How does a small protein cover a greasy surface that has charges all around its rim? This site on a DUF7344 domain-containing protein from Haloferacaceae poses that problem: its helices display leucines, valines and alanines, bordered by arginines and acidic residues that need either water or a polar partner.

The target sequence: MAAQGHSGTNRNRVQRVQDVLGDPRRRRVLRELADLPTEQVDFETLADRVAQTAPTDRERLASDLHHIHLPKLADLGVITYDAKHRTITHHTCRVADVLALASEALEHTR

The starting binder, a miniprotein of 88 residues: PRRLYRRFYAGEPLTPEERREAREHLRRLGLAEDIIEFMVDAQPHSSEEVLERARERYPEEEARAILLVQEAMKLYFYIRAAEAARAQ

In silico complex, binder last:
């Protein structure tokens, strides 16, 4: 049953939210995506915007985005990352679901 | 850098309307009233300051979860403000 599956994976989803959104670098990526005028953006454009405020050099930043940050955000469902075409599609409407999951994480600590 | 960034991340307080909306949203998520008021009052401060303040009032694990919810709330309102600006 779907409800049982969701109940059995609620803890995993809560852990996923903490793992993904507990990192300020990934929160910054989502803010930069929200500022863009289009739903789809190329990797280089996103990397350039994030690099403006990052202490890391551009090459390391781009490597981290590609290997770590974009995959984690995609796993949470707030973006789609097409690594072959190097494009990102953001789904900012799903951040409300993330807020709900973060609130559930808080309740589980009590 | 947009005015929206200053609004939600660079220490600018929420307007009374934004505070009311934030409280309403957090209540719908089932958070206790003391946590809601903590988060609304902490909104203009950095993540480090929020965590430090939370540690004064709550156990460590709970304080870290409060920070997560606070940052998610700020992100949510930032995105809504950015979307509203684009619609104009």

All structures and outcomes here are computed predictions rather than measurements, and real binding may differ. Each mutant is made from, and compared with, the best design so far, called the parent. Substitutions are always in the binder, which lays its long fifth helix across the site.

Imagine a mutant that differs from the parent only by Leu68 to Phe and Leu75 to Lys. On the fifth helix, Leu68 rests against target Val17, Gln18, Leu21 and Ala102, and Leu75 against target Leu30 and Val95. How would its affinity compare? Far lower, by prediction. No reliable binding arrangement emerges. Crowding by the ring or burial of the charge could be responsible, but the pair cannot be disentangled.

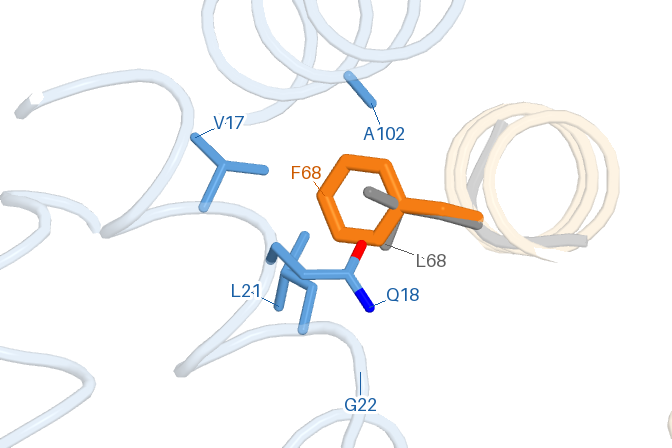
Leu68 to Phe laid onto the parent's pose near target Val17, Gln18, Leu21 and Ala102, with the old side chain gray, the new one orange and target residues blue. Dashes in these pictures mark polar contacts in a single prediction; the text follows the consensus of the predictions, so the two can differ.

Further along that helix, Ile79 nestles against target Ala34, Thr92 and Val95. Is Ile79 to Lys better, worse or the same for binding? It is predicted to be far worse. The mutant cannot be placed with confidence, probably because a charge is costly to bury in this largely nonpolar patch.

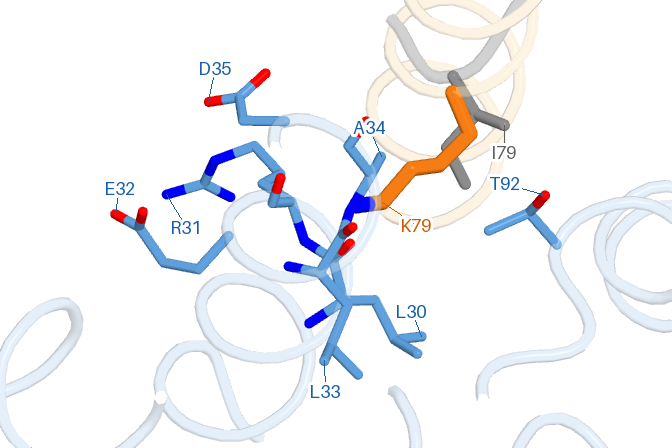
Ile79 to Lys laid onto the parent's pose near target Leu30, Ala34 and Thr92.

Say we introduce Arg2 to Glu, changing a loop residue that forms a salt bridge with target Asp35. Gain, loss or no real change? A predicted gain, and this mutant becomes the parent. Glu2 has no lasting target contact. Elsewhere, binder Tyr5 meets target Arg31, and binder Leu31 and the Ala32 backbone engage target Glu107, while binder Leu68 leaves target Leu21. The benefit seems indirect, perhaps a small shift in how the binder sits.

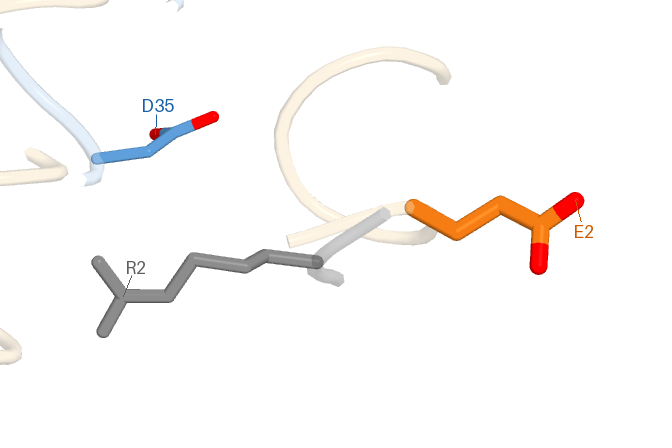
Arg2 to Glu, shown with target Asp35.

Binder Val69 lies against target Ala102 and Leu106, while binder Arg86 touches target Pro37 and hydrogen-bonds to the backbone of target Ala34 and Leu36. Is Val69 to Met with Arg86 to Trp an upgrade? No, the model sees a steep downgrade and finds no convincing complex. Methionine may overfill its space, or tryptophan may forfeit the backbone bonds; neither is tested alone.

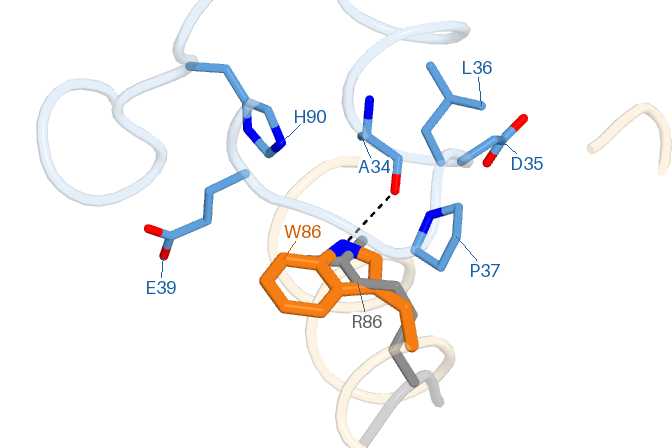
Arg86 to Trp, shown with target Ala34, Leu36 and Pro37.

Evaluate Ala32 to Ser, at a loop position whose backbone hydrogen-bonds to target Glu107: better binder, worse binder or equivalent? A worse binder, as modelled. The backbone bond disappears and Ser32 only grazes target Arg110. In this parent, the hydroxyl apparently finds no partner to repay that loss.

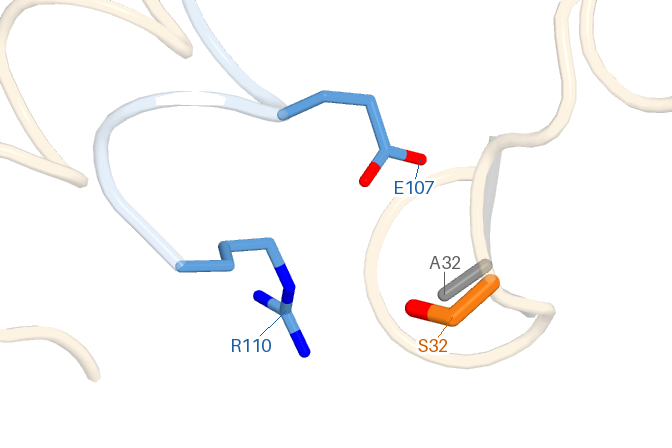
Ala32 to Ser, shown with target Glu107 and Arg110.

Binder Tyr78 leans on target Arg31 and Asp35, hydrogen-bonding to the latter, and binder Glu83 touches and hydrogen-bonds to target Thr92. Does Tyr78 to Trp with Glu83 to Arg weaken the interaction? Yes, it is expected to. Both new residues keep those contacts, and Trp78 adds a bond to the backbone of target Arg31, though binder Tyr5 loses touch with that arginine. The contacts offer no clear explanation.

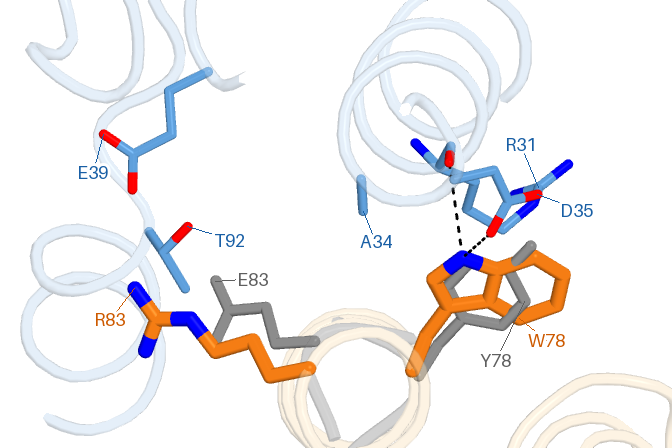
Tyr78 to Trp and Glu83 to Arg, shown with target Arg31, Asp35 and Thr92.

Imagine changing only Leu75 to Phe, where the leucine fits against target Leu30 and Val95. How would affinity compare? The computed affinity is far lower than the parent's, with no dependable pose. Phenylalanine is also hydrophobic, so this position probably selects for size and shape as well as greasiness.

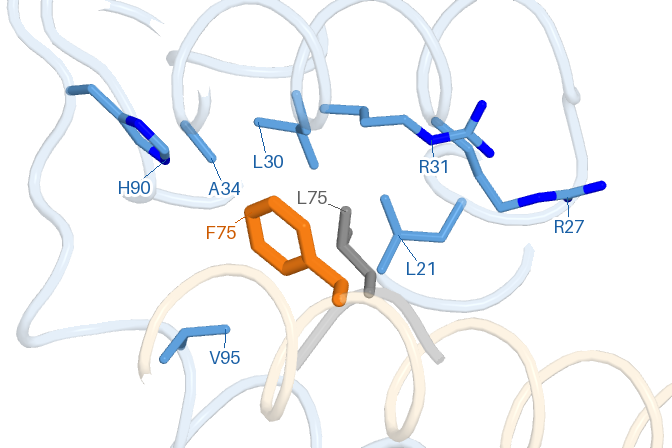
Leu75 to Phe, shown with target Leu30, Arg31 and Val95.

In the binder's first helix, Tyr5 lies against target Arg31. Is Tyr5 to Glu better, worse or the same? About the same in the prediction, so the parent stays. Glu5 forms a salt bridge with that arginine, and near water an ion pair may be worth no more than the ring contact it replaces.

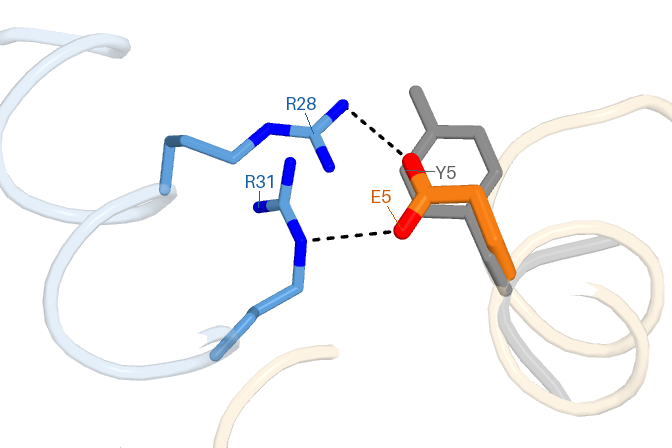
Tyr5 to Glu, shown with target Arg28 and Arg31.

Say we put His25 to Ser into the second helix, where the histidine just brushes target Leu99. Gain, loss or no real change? No real change is predicted, and the substitution is not kept. Ser25 makes no steady contact. Binder Leu68 regains target Leu21 while binder Ala32 loses its bond to target Glu107, shifts that may offset each other.

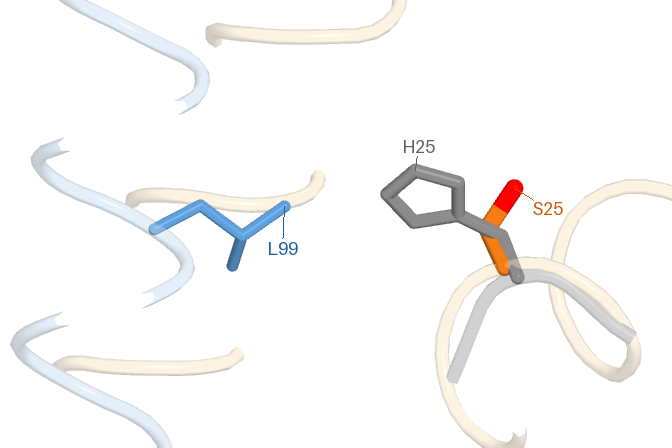
His25 to Ser, shown with target Leu99.

Ser47, in the binder's fourth helix, makes only glancing contact with target Arg27. Is Ser47 to Pro an upgrade? No, it is a large predicted downgrade. Pro47 touches just as lightly, and binder Leu68 and Leu75 even pick up target Leu21 and Arg31, respectively, so contacts do not explain it. Proline, rigid and lacking a backbone NH, might disturb the binder's own structure.

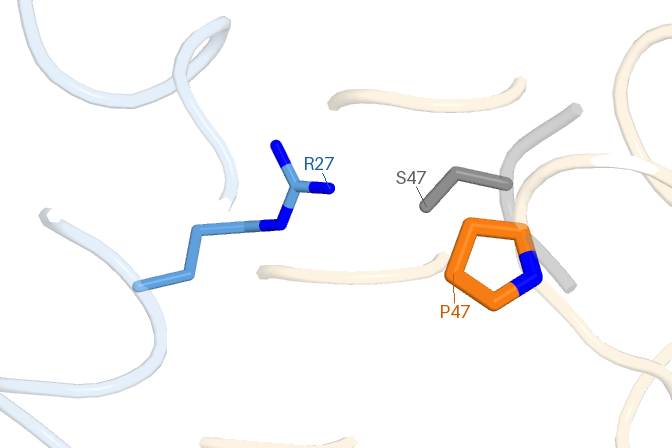
Ser47 to Pro, shown with target Arg27.

Evaluate Ala65 to Leu, where a methyl group on the fifth helix meets target Leu106: better binder, worse binder or equivalent? A better binder by prediction, and the new parent. Leu65 spans target Ala105, Leu106 and Thr109, probably covering surface that alanine leaves open. Binder Ile35 and Met73 also gain target Leu106 and Leu99, respectively, although binder Tyr5 and Leu29 give up contacts.

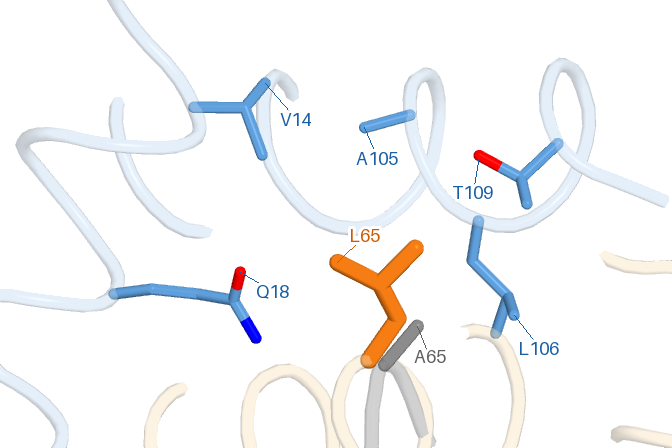
Ala65 to Leu, shown with target Ala105, Leu106 and Thr109.

The binder's loop residue Leu31 sits against target Ser103 and Glu107. Does Leu31 to Arg weaken the interaction? Yes, greatly, in the model. The arginine hydrogen-bonds to target Ser103 but forms no salt bridge with Glu107, and binder Ile35 and Met73 lose their new contacts. A polar bond seems poor compensation for that hydrophobic packing.

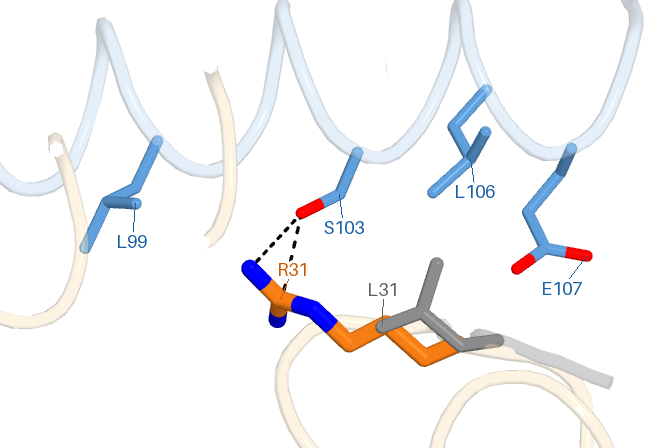
Leu31 to Arg, shown with target Ser103, Leu106 and Glu107.

Imagine a mutant with only Tyr9 to Met, replacing a first-helix residue that both touches and hydrogen-bonds to target Arg31. How would its affinity compare? It is expected to be roughly unchanged, and the parent stays. Met9 has no persistent target contact, which suggests that the tyrosine's interactions contribute little overall.

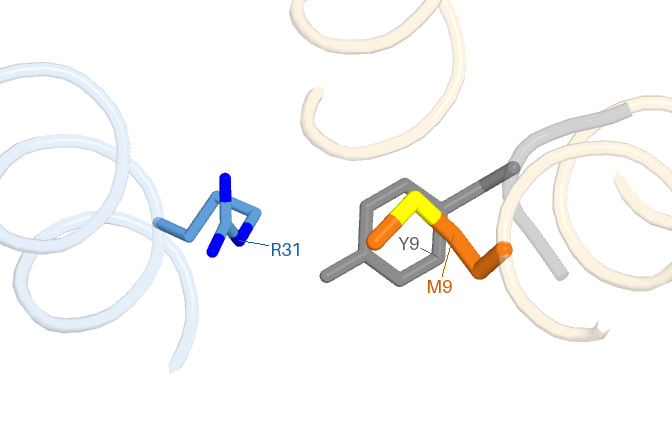
Tyr9 to Met, shown with target Arg31.

Binder Leu68 contacts target Val17, Gln18, Leu21 and Ala102. Is Leu68 to Ile better, worse or the same? Worse, according to the prediction. Ile68 retains only target Leu21, while binder Tyr78 loses target Arg31 and binder Ala82 loses target Ala34. Isoleucine has the same atoms as leucine but branches closer to the backbone, which likely spoils the fit.

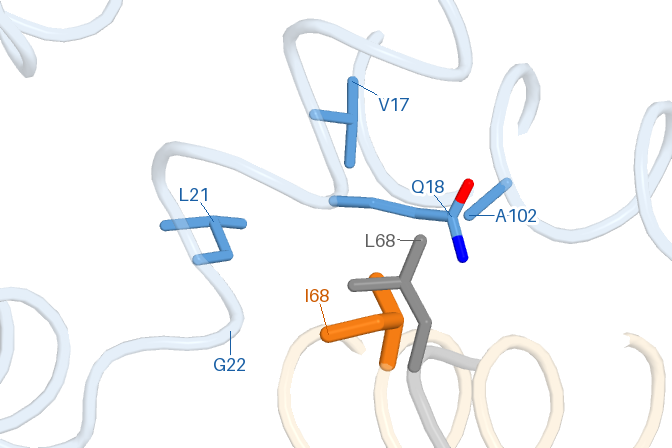
Leu68 to Ile, shown with target Val17, Gln18, Leu21 and Ala102.

Say we make Ile79 to Ser, where the isoleucine now rests on target Thr92 and Val95. Gain, loss or no real change? A computed loss. Ser79 merely skims target Ala34, His90 and Thr92; binder Ala82 also loses target Ala34, though binder Leu29 regains target Ala100. Together with the larger drop for lysine, this suggests that the position needs nonpolar bulk.

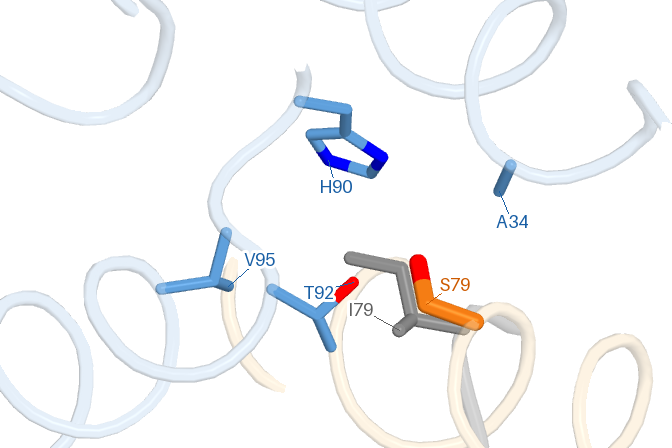
Ile79 to Ser, shown with target Ala34, His90, Thr92 and Val95.

The backbone of binder Ala32 bonds to target Glu107, and binder Glu61 lies against target Thr109. Is Ala32 to Gly with Glu61 to Trp an upgrade? No, a severe downgrade is predicted. Gly32 keeps the bond, but Trp61 hardly reaches target Thr109, binder Leu65 loses that threonine, and binder Ala72 loses target Leu99. A looser loop, an awkward ring or both could be the cause.

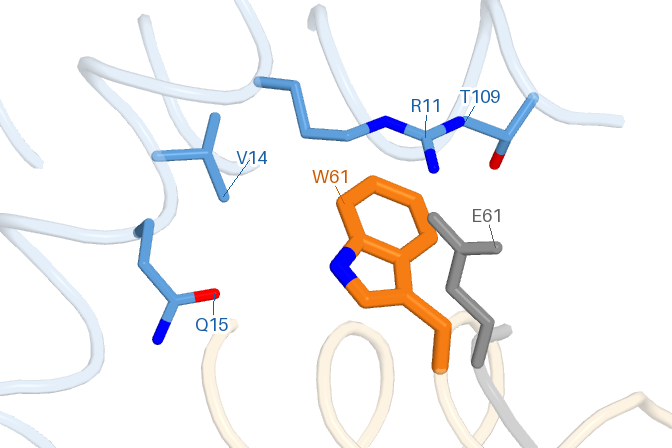
Glu61 to Trp, shown with target Val14 and Thr109.

Binder Glu2 has no steady partner on the target, while binder Ala32 still makes its backbone bond to target Glu107. Evaluate Glu2 to Ser with Ala32 to Ser: better binder, worse binder or equivalent? A better binder, as computed, and both substitutions pass into the parent. Ser2 brushes target Asp35. Ser32 keeps the backbone bond and adds hydrogen bonds to target Glu107 and Arg110. Binder Tyr5 and Leu29 regain contacts, while Met73 loses its own. Since Ala32 to Ser alone sets back an earlier parent, its value may depend on Ser2 or Leu65, and neither new serine can claim the credit alone.

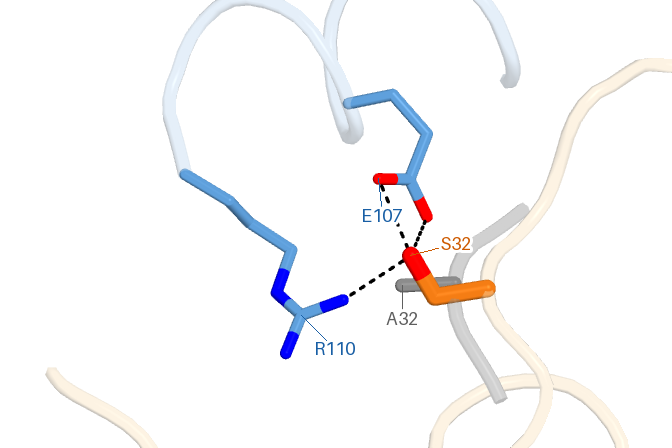
Ala32 to Ser, shown beside target Glu107 and Arg110.

Binder Leu65 covers target Ala105, Leu106 and Thr109. Does Leu65 to Met weaken the interaction? Yes, the modelled interaction is much weaker. Met65 trades target Thr109 for Val14, binder Tyr5 slips from target Arg31, and binder Ser47 loses a hydrogen bond that it makes to target Arg27 in this parent. Branched leucine probably fills this space better than a flexible, unbranched chain.

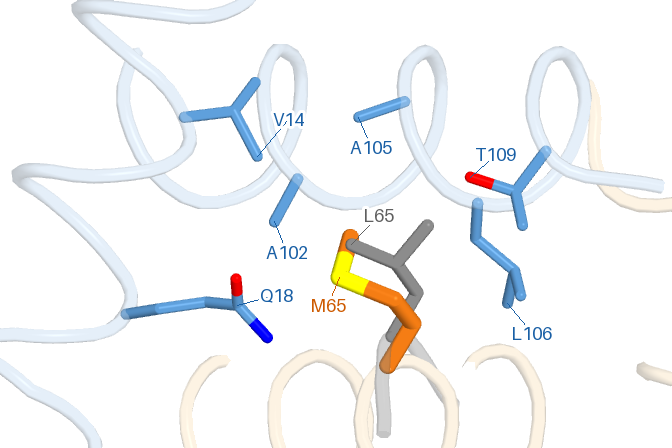
Leu65 to Met, shown with target Val14, Ala105, Leu106 and Thr109.

Imagine a mutant differing only by Ala82 to Lys, toward the end of the fifth helix, where the alanine touches target Ala34. How would its affinity compare? It is predicted to be higher, and the substitution is kept. Lys82 hydrogen-bonds to the backbone of target Ala34, Asp35 and Leu36. A target helix ends here, and its exposed carbonyl oxygens likely welcome a positive charge. Meanwhile, binder Leu65 gains target Val14, binder Leu68 trades target Ala102 for Leu21 and Gly22, and target Arg27 loses its polar links to binder Ser47 and Glu71.

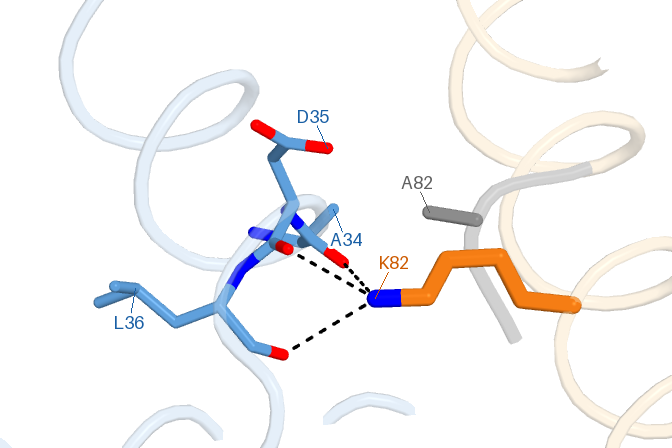
Ala82 to Lys, shown with target Ala34, Asp35 and Leu36.

This mutant is the best design overall. It differs from the start by Arg2 to Ser, Ala32 to Ser, Ala65 to Leu and Ala82 to Lys, and is predicted to bind far better, with a confidently modelled interface.

Its sequence: PSRLYRRFYAGEPLTPEERREAREHLRRLGLSEDIIEFMVDAQPHSSEEVLERARERYPEEEARLILLVQEAMKLYFYIRAKEAARAQ

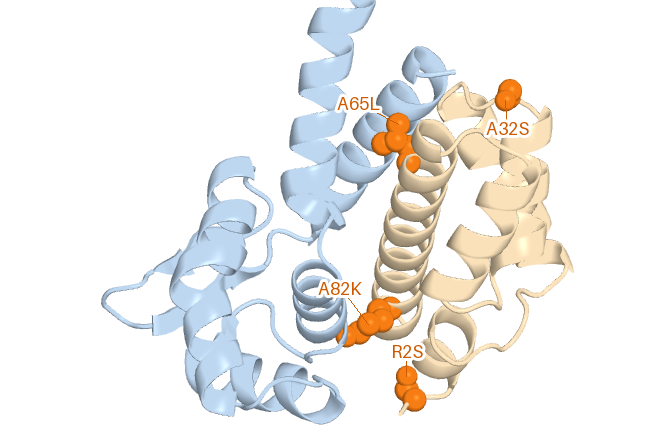
The whole final complex, with the target pale blue, the binder pale orange and the side chains that differ from the start as orange spheres.

What, then, does this target want? The predictions favor a closely fitted hydrophobic stripe along the binder's fifth helix: Leu65 on target Leu106 and Thr109, Leu68 on target Val17 and Leu21, Leu75 on target Leu30 and Val95, and Ile79 on target Thr92 and Val95. Binder Val69, Ala72 and Tyr76 complete the stripe, though none is tested alone, and binder Leu31 adds packing from a loop.

At the rim, the predictions favor polar groups with well-placed partners: binder Lys82 at the end of a target helix and, in company with Ser2 and Leu65, binder Ser32 beside target Glu107 and Arg110. Binder positions 5, 9 and 25 appear more forgiving. The models argue against lysine or serine at binder position 79, arginine at 31 and proline at 47. They also warn against treating hydrophobic residues as interchangeable, since methionine at 65, isoleucine at 68 and phenylalanine at 75 all fall short of leucine.